# Design review: antibody Fv variants against a protease propeptide/inhibitor

The target is a protease propeptide/inhibitor from Saccharomycetales, and the binder is an antibody Fv. Structures and outcomes alike were computed, with predicted interface quality standing in for any measurement of binding. Residues are numbered sequentially along each chain.

Target sequence: MSQPSKSSFIFRCKESTGDEELSKLKQDVVGKGGTITHEYTLFKGFAATLPEDSVTALEEHPHIEAVEKDQEVKIQ

Starting design, the first baseline: VH: EVQLVQSGPELKKPGASVKVSCKASGYTFTDLDINWVRQAPGQGLEWMGWILSGMSRPTYADDFKGRFVFSLDTSVSTAYLQISSLKAEDTAVYYCERSGEPDNWGQGTLVTVSS VL: DIQVTQSPSSLSASVGDRVTITCITSTDVGEDLNWYQQKPGKVPKLLISGASTLQPGVPSRFSGSGSGTDFTLTISSLQPEDVATYYCLQNYGFTFTFGQGTKVEIK

Computed backbone of the complex, before any changes:
């Protein structure tokens, strides 16, 4: 069984991104097996969980400005 | 209309701690995505960092990694800033702020640290 | 963190003068630069987002321009109520930085 683990990521879109393009981008994330977990007001963007190997293609998306992996605190 | 109401002014001695609250109130407010901004007397604005709903950790500007801790209590729609081991240079007005049109700022909390 | 240099630190101008304030960022921030106004004794107020988008209710004499690393706030005809300190904020990515501020006064 060789499935990539899912992690949380923050996606910041370029401020020029329209509402229609943002909605399509979120649909693309869901289509790649992701789940939108939060939408932000401090910047145009969202948080999602998705397989780590799916993130690389999204980082190159024309409307994506930056992607940061949310670092989870490990529970011992 | 969303409002951010901060706790009242604090007078502290060096070495003490302080916890500033920022309560969000309004009709449809469910998420606490809050910036914290510092302004020392007569000085400019400094972005301290933010705390975003849905994230495991706050983000801090480089100068605010350490003694400054942001937290949220979503059950009471309140964000907190805690400063430990207070120093004289921590004397400032501390603002909470939420983006929007218009942007929403708390009224500021003056923290004075003097011996 | 991205460095932001704002100039001038202060200026004094007459009513009706054209005023320009400049922010330069250490790295390319695209159009991710906001301008804030803080009048004496008041909390800051967002004037311009995304380098050039004027916020609702802000007088049309305010404008912003620039992209990349060089940004300008312009007041086309200074008014008495514009006495304030102005700040830029770069908000690229996930960490933000204010400029040092520009205090604008009427002479």

1. The first variant carried one heavy-chain swap in CDR-H2, M55V. Following M55V, the complex with the target was predicted to be more stable, and the swap was carried forward. Met55 had packed against the target's Ile10 and Asp70; Val55 kept only Ile10. Elsewhere, heavy-chain Asp33 exchanged a hydrogen bond to target His38 for one to the backbone of Thr41, and heavy-chain Asn35 began packing on Leu42. A compact hydrophobic side chain probably suits Ile10 well enough.

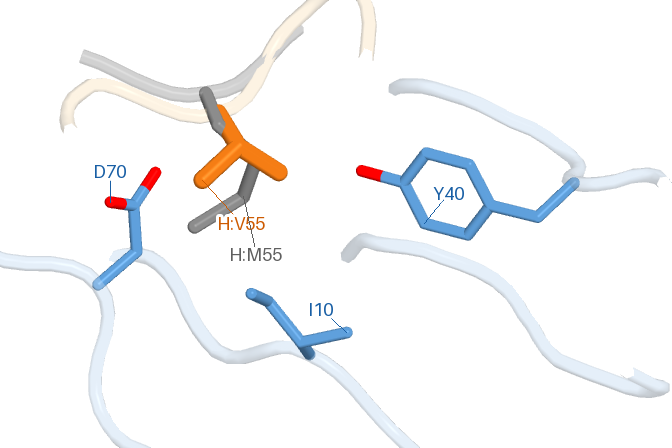
Heavy-chain M55V near target Ile10, Tyr40 and Asp70, with the old side chain gray, the new one orange and the target's residues blue. The close-ups each come from a single predicted structure, whose polar contacts are dashed; the text goes by what most predictions agree on, which may be fewer bonds.

2. This variant combined heavy-chain N35R (CDR-H1) and L52I (CDR-H2) with light-chain Y92F (CDR-L3). The predicted interaction between the target and the triple variant suffered badly, so the baseline stood. In the baseline, Asn35 packed on target Leu42, Leu52 on Tyr40, Leu42 and Phe43, and light-chain Tyr92 on Glu65. The model could not place the variant reliably, so its own contacts are unknown. A large, charged Arg35 beside Leu42 may have contributed, but the swaps were not separated.

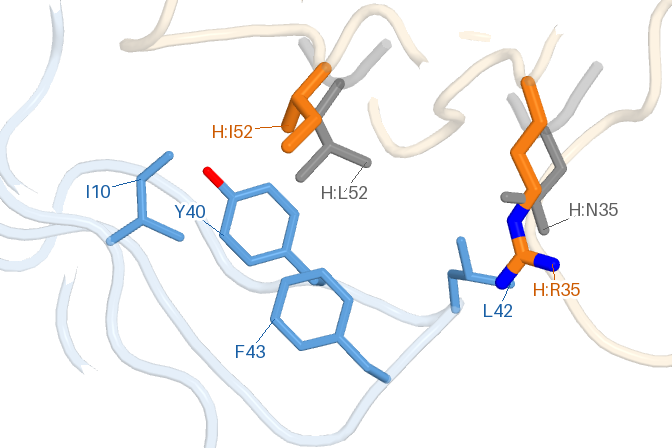
Heavy-chain L52I and N35R near target Ile10, Tyr40, Leu42 and Phe43.

3. Next came heavy-chain I51V and S56Y, both in CDR-H2, with light-chain G93W in CDR-L3. In the presence of all three, predicted binding to the target appeared greatly diminished, and the baseline was kept. Ile51 had made no steady contact. Ser56 had hydrogen-bonded to target Asp70 through both backbone and side chain, and to the backbone of Gln71. Light-chain Gly93 had used its backbone to bond Arg12 and Glu65. The bulk of Tyr56 and Trp93 may have disturbed these polar contacts, though no trustworthy pose shows how.

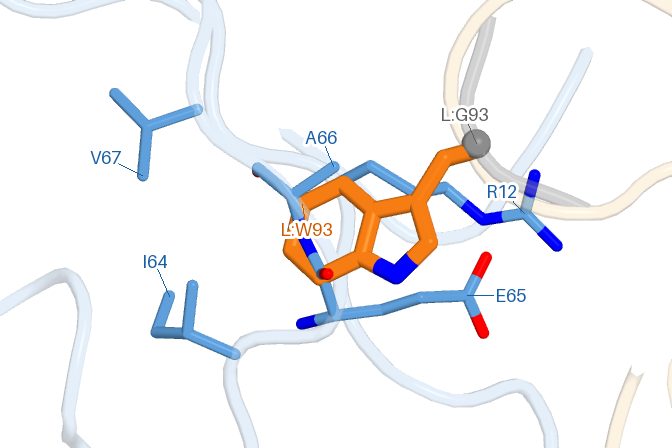
Light-chain G93W, laid onto the earlier design's pose, near target Arg12, Ile64, Glu65, Ala66 and Val67.

4. A single heavy-chain swap followed in CDR-H1, D33A. Per the model, D33A probably impairs recognition of the target severely, and it was not adopted. Asp33 had hydrogen-bonded to both the backbone and the side chain of target Thr41 while packing on Leu42. Alanine's side chain cannot form hydrogen bonds, which likely explains much of the loss, although the variant's pose was too uncertain to inspect.

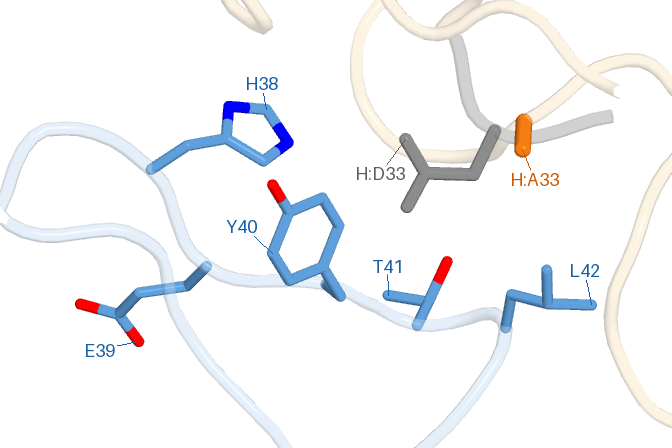
Heavy-chain D33A near target His38, Glu39, Tyr40, Thr41 and Leu42.

5. This variant joined heavy-chain V55M and S56G, in CDR-H2, to light-chain Y92H in CDR-L3. Together they were expected to lower affinity for the target sharply, leaving the baseline unchanged. Val55 had packed on target Ile10, Ser56 had bonded to Asp70 and the backbone of Gln71, and Tyr92 had packed on Glu65. Met55 had been workable in the starting design, so the collapse probably owes more to the other swaps; Gly56, for one, has no side chain to hydrogen-bond.

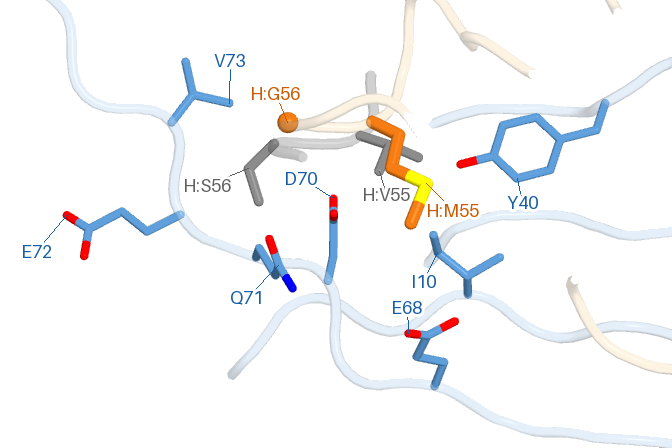
Heavy-chain S56G and V55M near target Ile10, Tyr40, Glu68, Asp70, Gln71, Glu72 and Val73.

6. The light chain alone was altered here, in CDR-L3, with N91D. Following N91D, the complex with the target was predicted to be far less stable, and Asn91 was retained. Its backbone had hydrogen-bonded to target Arg12. A negative charge near an arginine might have seemed favorable, so this contact does not explain the result, and the model offered no dependable pose of Asp91.

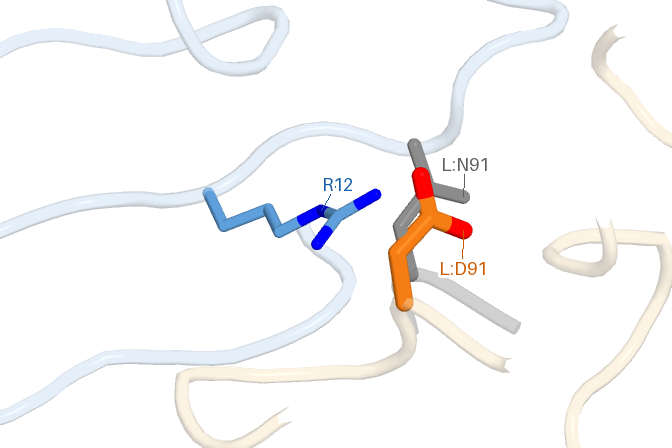
Light-chain N91D near target Arg12.

7. Two heavy-chain CDR-H2 swaps, L52Y and S53H, were combined with light-chain Y92N in CDR-L3. The predicted interaction between the target and this variant suffered heavily, and none of the swaps was kept. Leu52 had packed on target Tyr40, Leu42 and Phe43; Ser53 had only grazed His38 and Tyr40; Tyr92 had packed on Glu65. Tyr52 is larger and more polar than leucine, a plausible problem in that hydrophobic patch, but the three effects cannot be told apart.

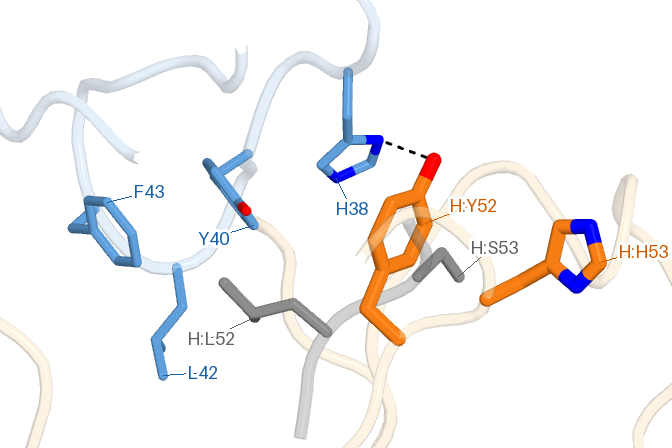
Heavy-chain L52Y and S53H near target His38, Tyr40, Leu42 and Phe43.

8. Heavy-chain L52W (CDR-H2) was tried with light-chain G93S and F94V (CDR-L3). In the presence of these swaps, predicted binding to the target appeared greatly diminished, so the baseline held. Light-chain Phe94 had been a broad contact, packing on target Ile10, Arg12, Phe43, Ala66, Val67 and Glu68. Val94 is smaller and not aromatic, so it probably could not cover the same area. Trp52 and Ser93 may also have mattered.

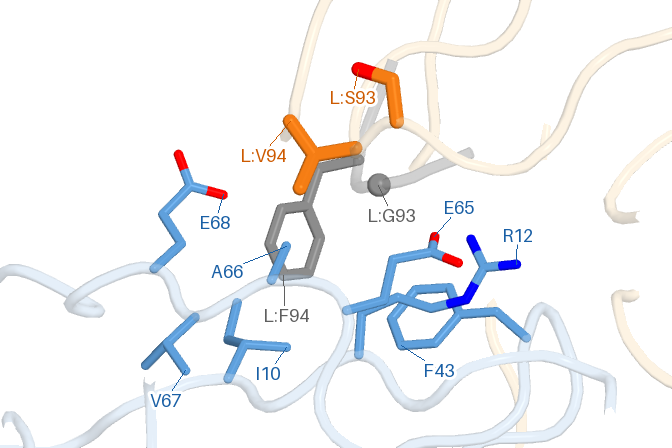
Light-chain F94V and G93S, laid onto the earlier design's pose, near target Ile10, Arg12, Phe43, Glu65, Ala66, Val67 and Glu68.

9. All three swaps in this variant were heavy-chain: N35R in CDR-H1, with V55T and T59D in CDR-H2. Per the model, the combination probably impairs recognition of the target severely, and the baseline remained in place. Asn35 had packed on target Leu42, Val55 on Ile10, and Thr59 had hardly met Glu68. Charge is the likeliest difficulty: Arg35 brings it to a hydrophobic neighbor, and Asp59 would sit near an acid.

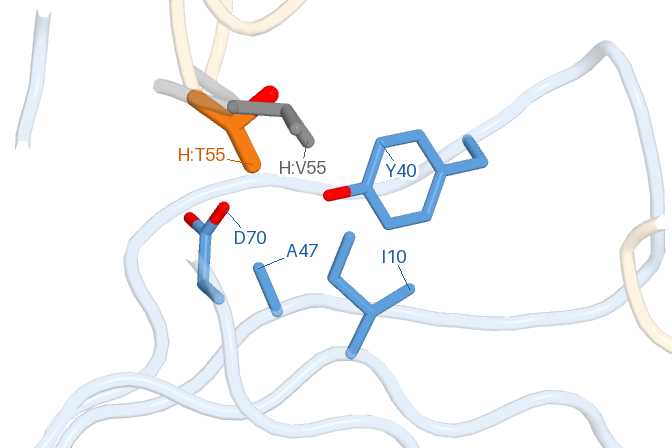
Heavy-chain V55T near target Ile10, Tyr40, Ala47 and Asp70.

10. Heavy-chain W50F (CDR-H2) and R98S (CDR-H3) were paired with light-chain G93Q (CDR-L3). The three together were expected to raise affinity for the target, and all became part of the baseline. Trp50 had packed on target Leu42; Phe50 packed on Leu42 and Phe43. Gln93 kept Gly93's backbone hydrogen bonds to Arg12 and Glu65 and added packing on Glu65 and Ala66. Residue 98 stayed marginal. Leu52 lost its packing on Leu42, and light-chain Phe94 its packing on Val67. The added packing probably outweighed these losses, but no single swap can claim the gain.

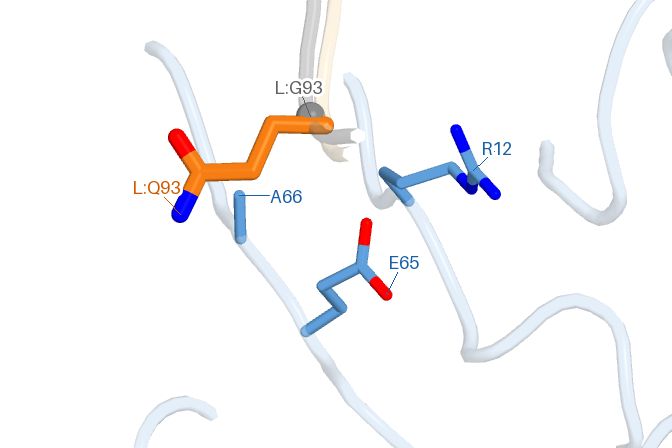
Light-chain G93Q near target Arg12, Glu65 and Ala66.

11. Heavy-chain S98H (CDR-H3) was joined by light-chain D32L (CDR-L1) and F94W (CDR-L3). Following these swaps, the complex with the target was predicted to be far less stable, and the baseline was unchanged. Asp32 had formed a salt bridge with target Arg12 and a hydrogen bond to the backbone of Glu15, while Phe94 packed on Ile10, Arg12, Phe43, Ala66 and Glu68. Leucine cannot replace the salt bridge, a likely part of the loss; Trp94 and His98 remain unjudged.

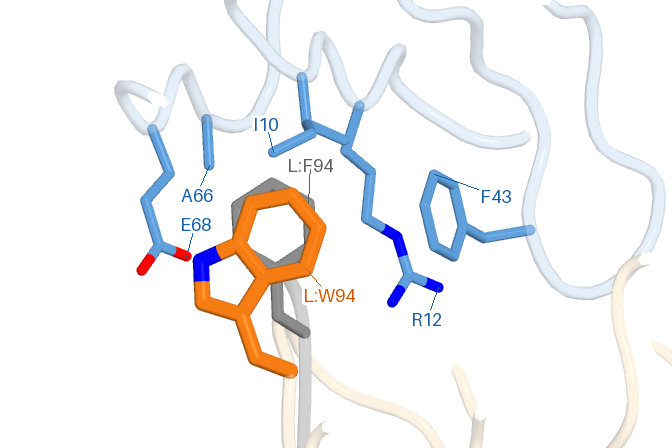
Light-chain F94W near target Ile10, Arg12, Phe43, Ala66 and Glu68.

12. Light-chain position 91 in CDR-L3 was revisited with N91I alone. The predicted interaction between the target and the N91I variant benefited, and Ile91 joined the baseline. The backbone hydrogen bond to target Arg12 survived, while the side chain's hydrogen bond to Glu15 gave way to packing on the same residue. An uncharged side chain seems to suit this spot; with Glu15 so close, repulsion may also have hurt the earlier Asp91.

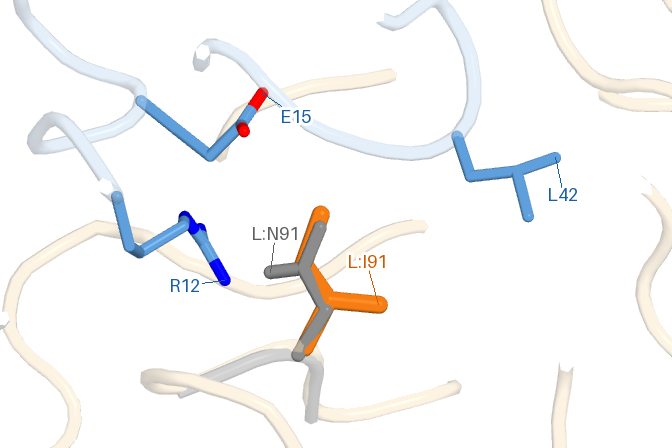
Light-chain N91I near target Arg12, Glu15 and Leu42.

13. Heavy-chain L52R in CDR-H2 was tested by itself. In the presence of L52R, predicted binding to the target appeared greatly diminished, and Leu52 stayed. It had packed on target Tyr40 and Phe43. A long, charged arginine is probably a poor substitute for leucine against these aromatic residues, though the model gave no firm placement for it.

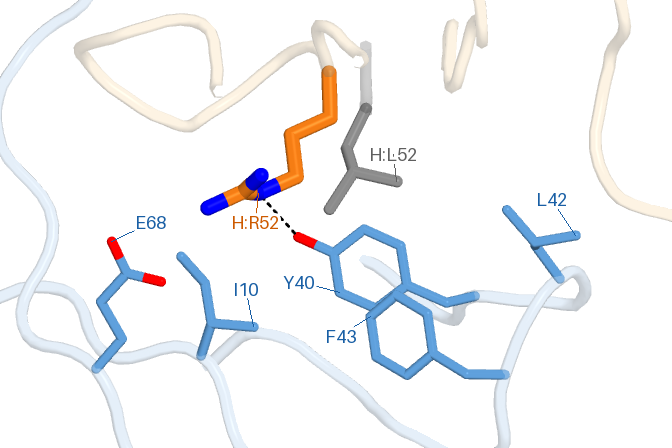
Heavy-chain L52R near target Ile10, Tyr40, Leu42, Phe43 and Glu68.

14. Three heavy-chain swaps were made at once: D33L (CDR-H1), F50A (CDR-H2) and G100P (CDR-H3). Per the model, the set probably impairs recognition of the target severely, and it was set aside. Asp33 had hydrogen-bonded to target Thr41 and its backbone, and packed on Tyr40 and Leu42; Phe50 had packed on Leu42 and Phe43; Gly100 had made only slight contact with Thr41. Lost hydrogen bonding at 33 and lost bulk at 50 are both credible causes.

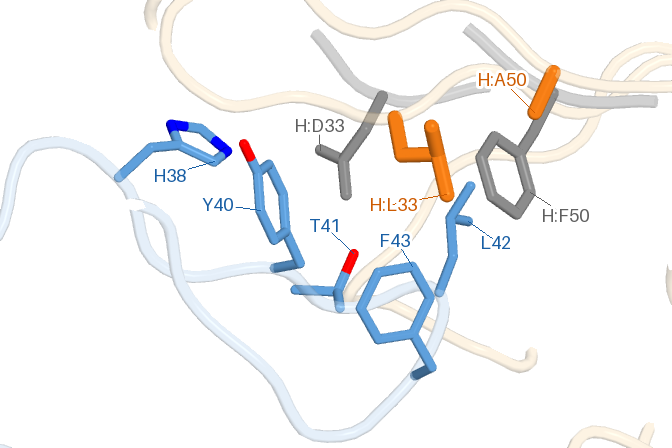
Heavy-chain D33L and F50A, laid onto the earlier design's pose, near target His38, Tyr40, Thr41, Leu42 and Phe43.

15. A lone light-chain swap in CDR-L1, D32S, came next. D32S in the binder was expected to lower affinity for the target, so Asp32 was retained. Ser32 hydrogen-bonded to target Arg12 and Glu65, but the salt bridge to Arg12 and the contacts with Glu15 were gone. Aspartate's charge probably matters more for Arg12 than any relief from its repulsion with nearby Glu65.

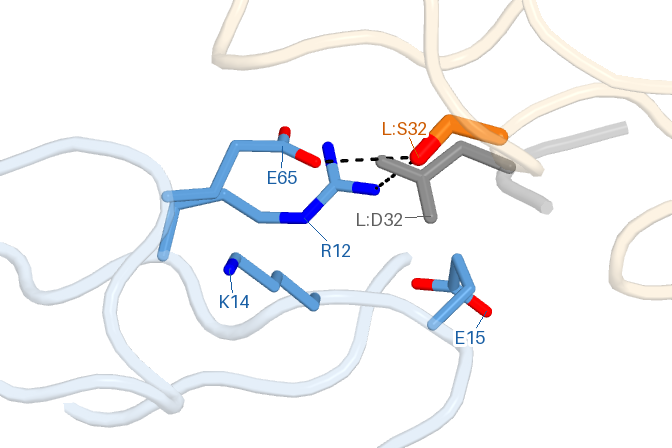
Light-chain D32S near target Arg12, Lys14, Glu15 and Glu65.

16. Light-chain F96A in CDR-L3 was also examined singly. Following F96A, the complex with the target was predicted to be far less stable, and the swap was rejected. Phe96 had packed on target Phe43; Ala96 made no steady contact. Heavy-chain Asp33 moved its hydrogen bond from the Thr41 backbone to His38, and heavy-chain Ser53 lost a backbone bond to Tyr40. Losing a large aromatic side chain against Phe43 is the likely root.

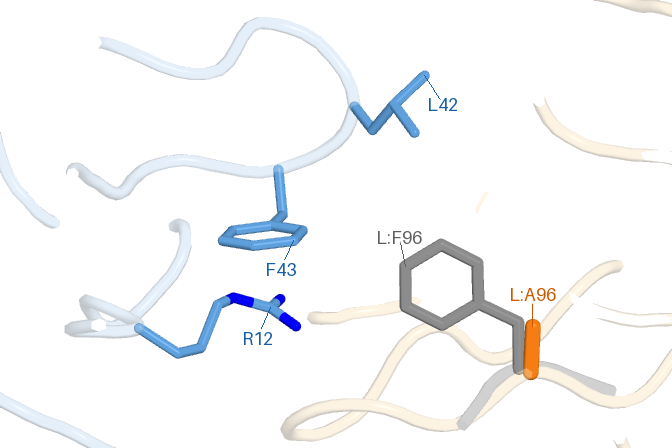
Light-chain F96A near target Arg12, Leu42 and Phe43.

The overall best was therefore the baseline set by N91I. It carried heavy-chain W50F, M55V and R98S with light-chain N91I and G93Q, and was predicted to be far better than the starting design.

Final design: VH: EVQLVQSGPELKKPGASVKVSCKASGYTFTDLDINWVRQAPGQGLEWMGFILSGVSRPTYADDFKGRFVFSLDTSVSTAYLQISSLKAEDTAVYYCESSGEPDNWGQGTLVTVSS VL: DIQVTQSPSSLSASVGDRVTITCITSTDVGEDLNWYQQKPGKVPKLLISGASTLQPGVPSRFSGSGSGTDFTLTISSLQPEDVATYYCLQIYQFTFTFGQGTKVEIK

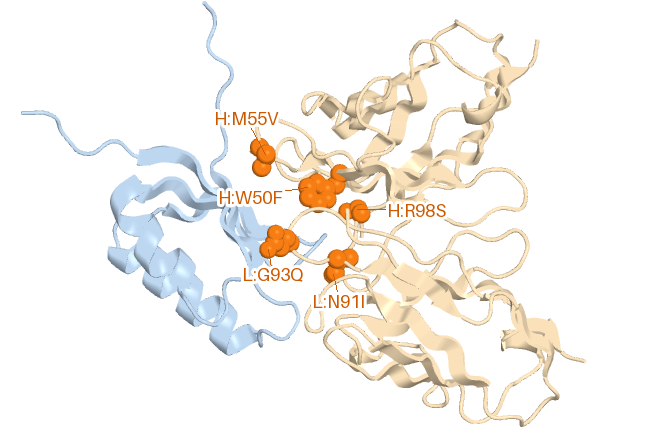
The whole final complex, with the target pale blue, the binder pale orange and the side chains that differ from the start shown as orange spheres.

**What this target wants from a binder**

The predictions favor a binder that covers the hydrophobic stretch of target Tyr40, Leu42 and Phe43 while answering the charge of Arg12. The clearest evidence comes from single swaps. Heavy-chain position 33 needs a hydrogen-bonding acid for Thr41, light-chain 32 an acid for Arg12, and light-chain 96 a large aromatic for Phe43. Heavy-chain 52 should stay leucine rather than take a charge. Heavy-chain 55 favored valine over methionine beside Ile10, and light-chain 91 favored isoleucine over asparagine, with aspartate a poor choice.

Other lessons are less certain because edits came together. Phenylalanine at heavy-chain 50 and glutamine at light-chain 93 belonged to an improved set. Heavy-chain Asn35 and Ser56 and light-chain Tyr92 and Phe94 are best left alone, since every set that altered them was predicted to do far worse, though none was tested singly. Above all, the predictions advise against placing charge beside the hydrophobic stretch, adding acids near Glu15 or Glu68 without a basic partner, and trimming the aromatics that cover Phe43.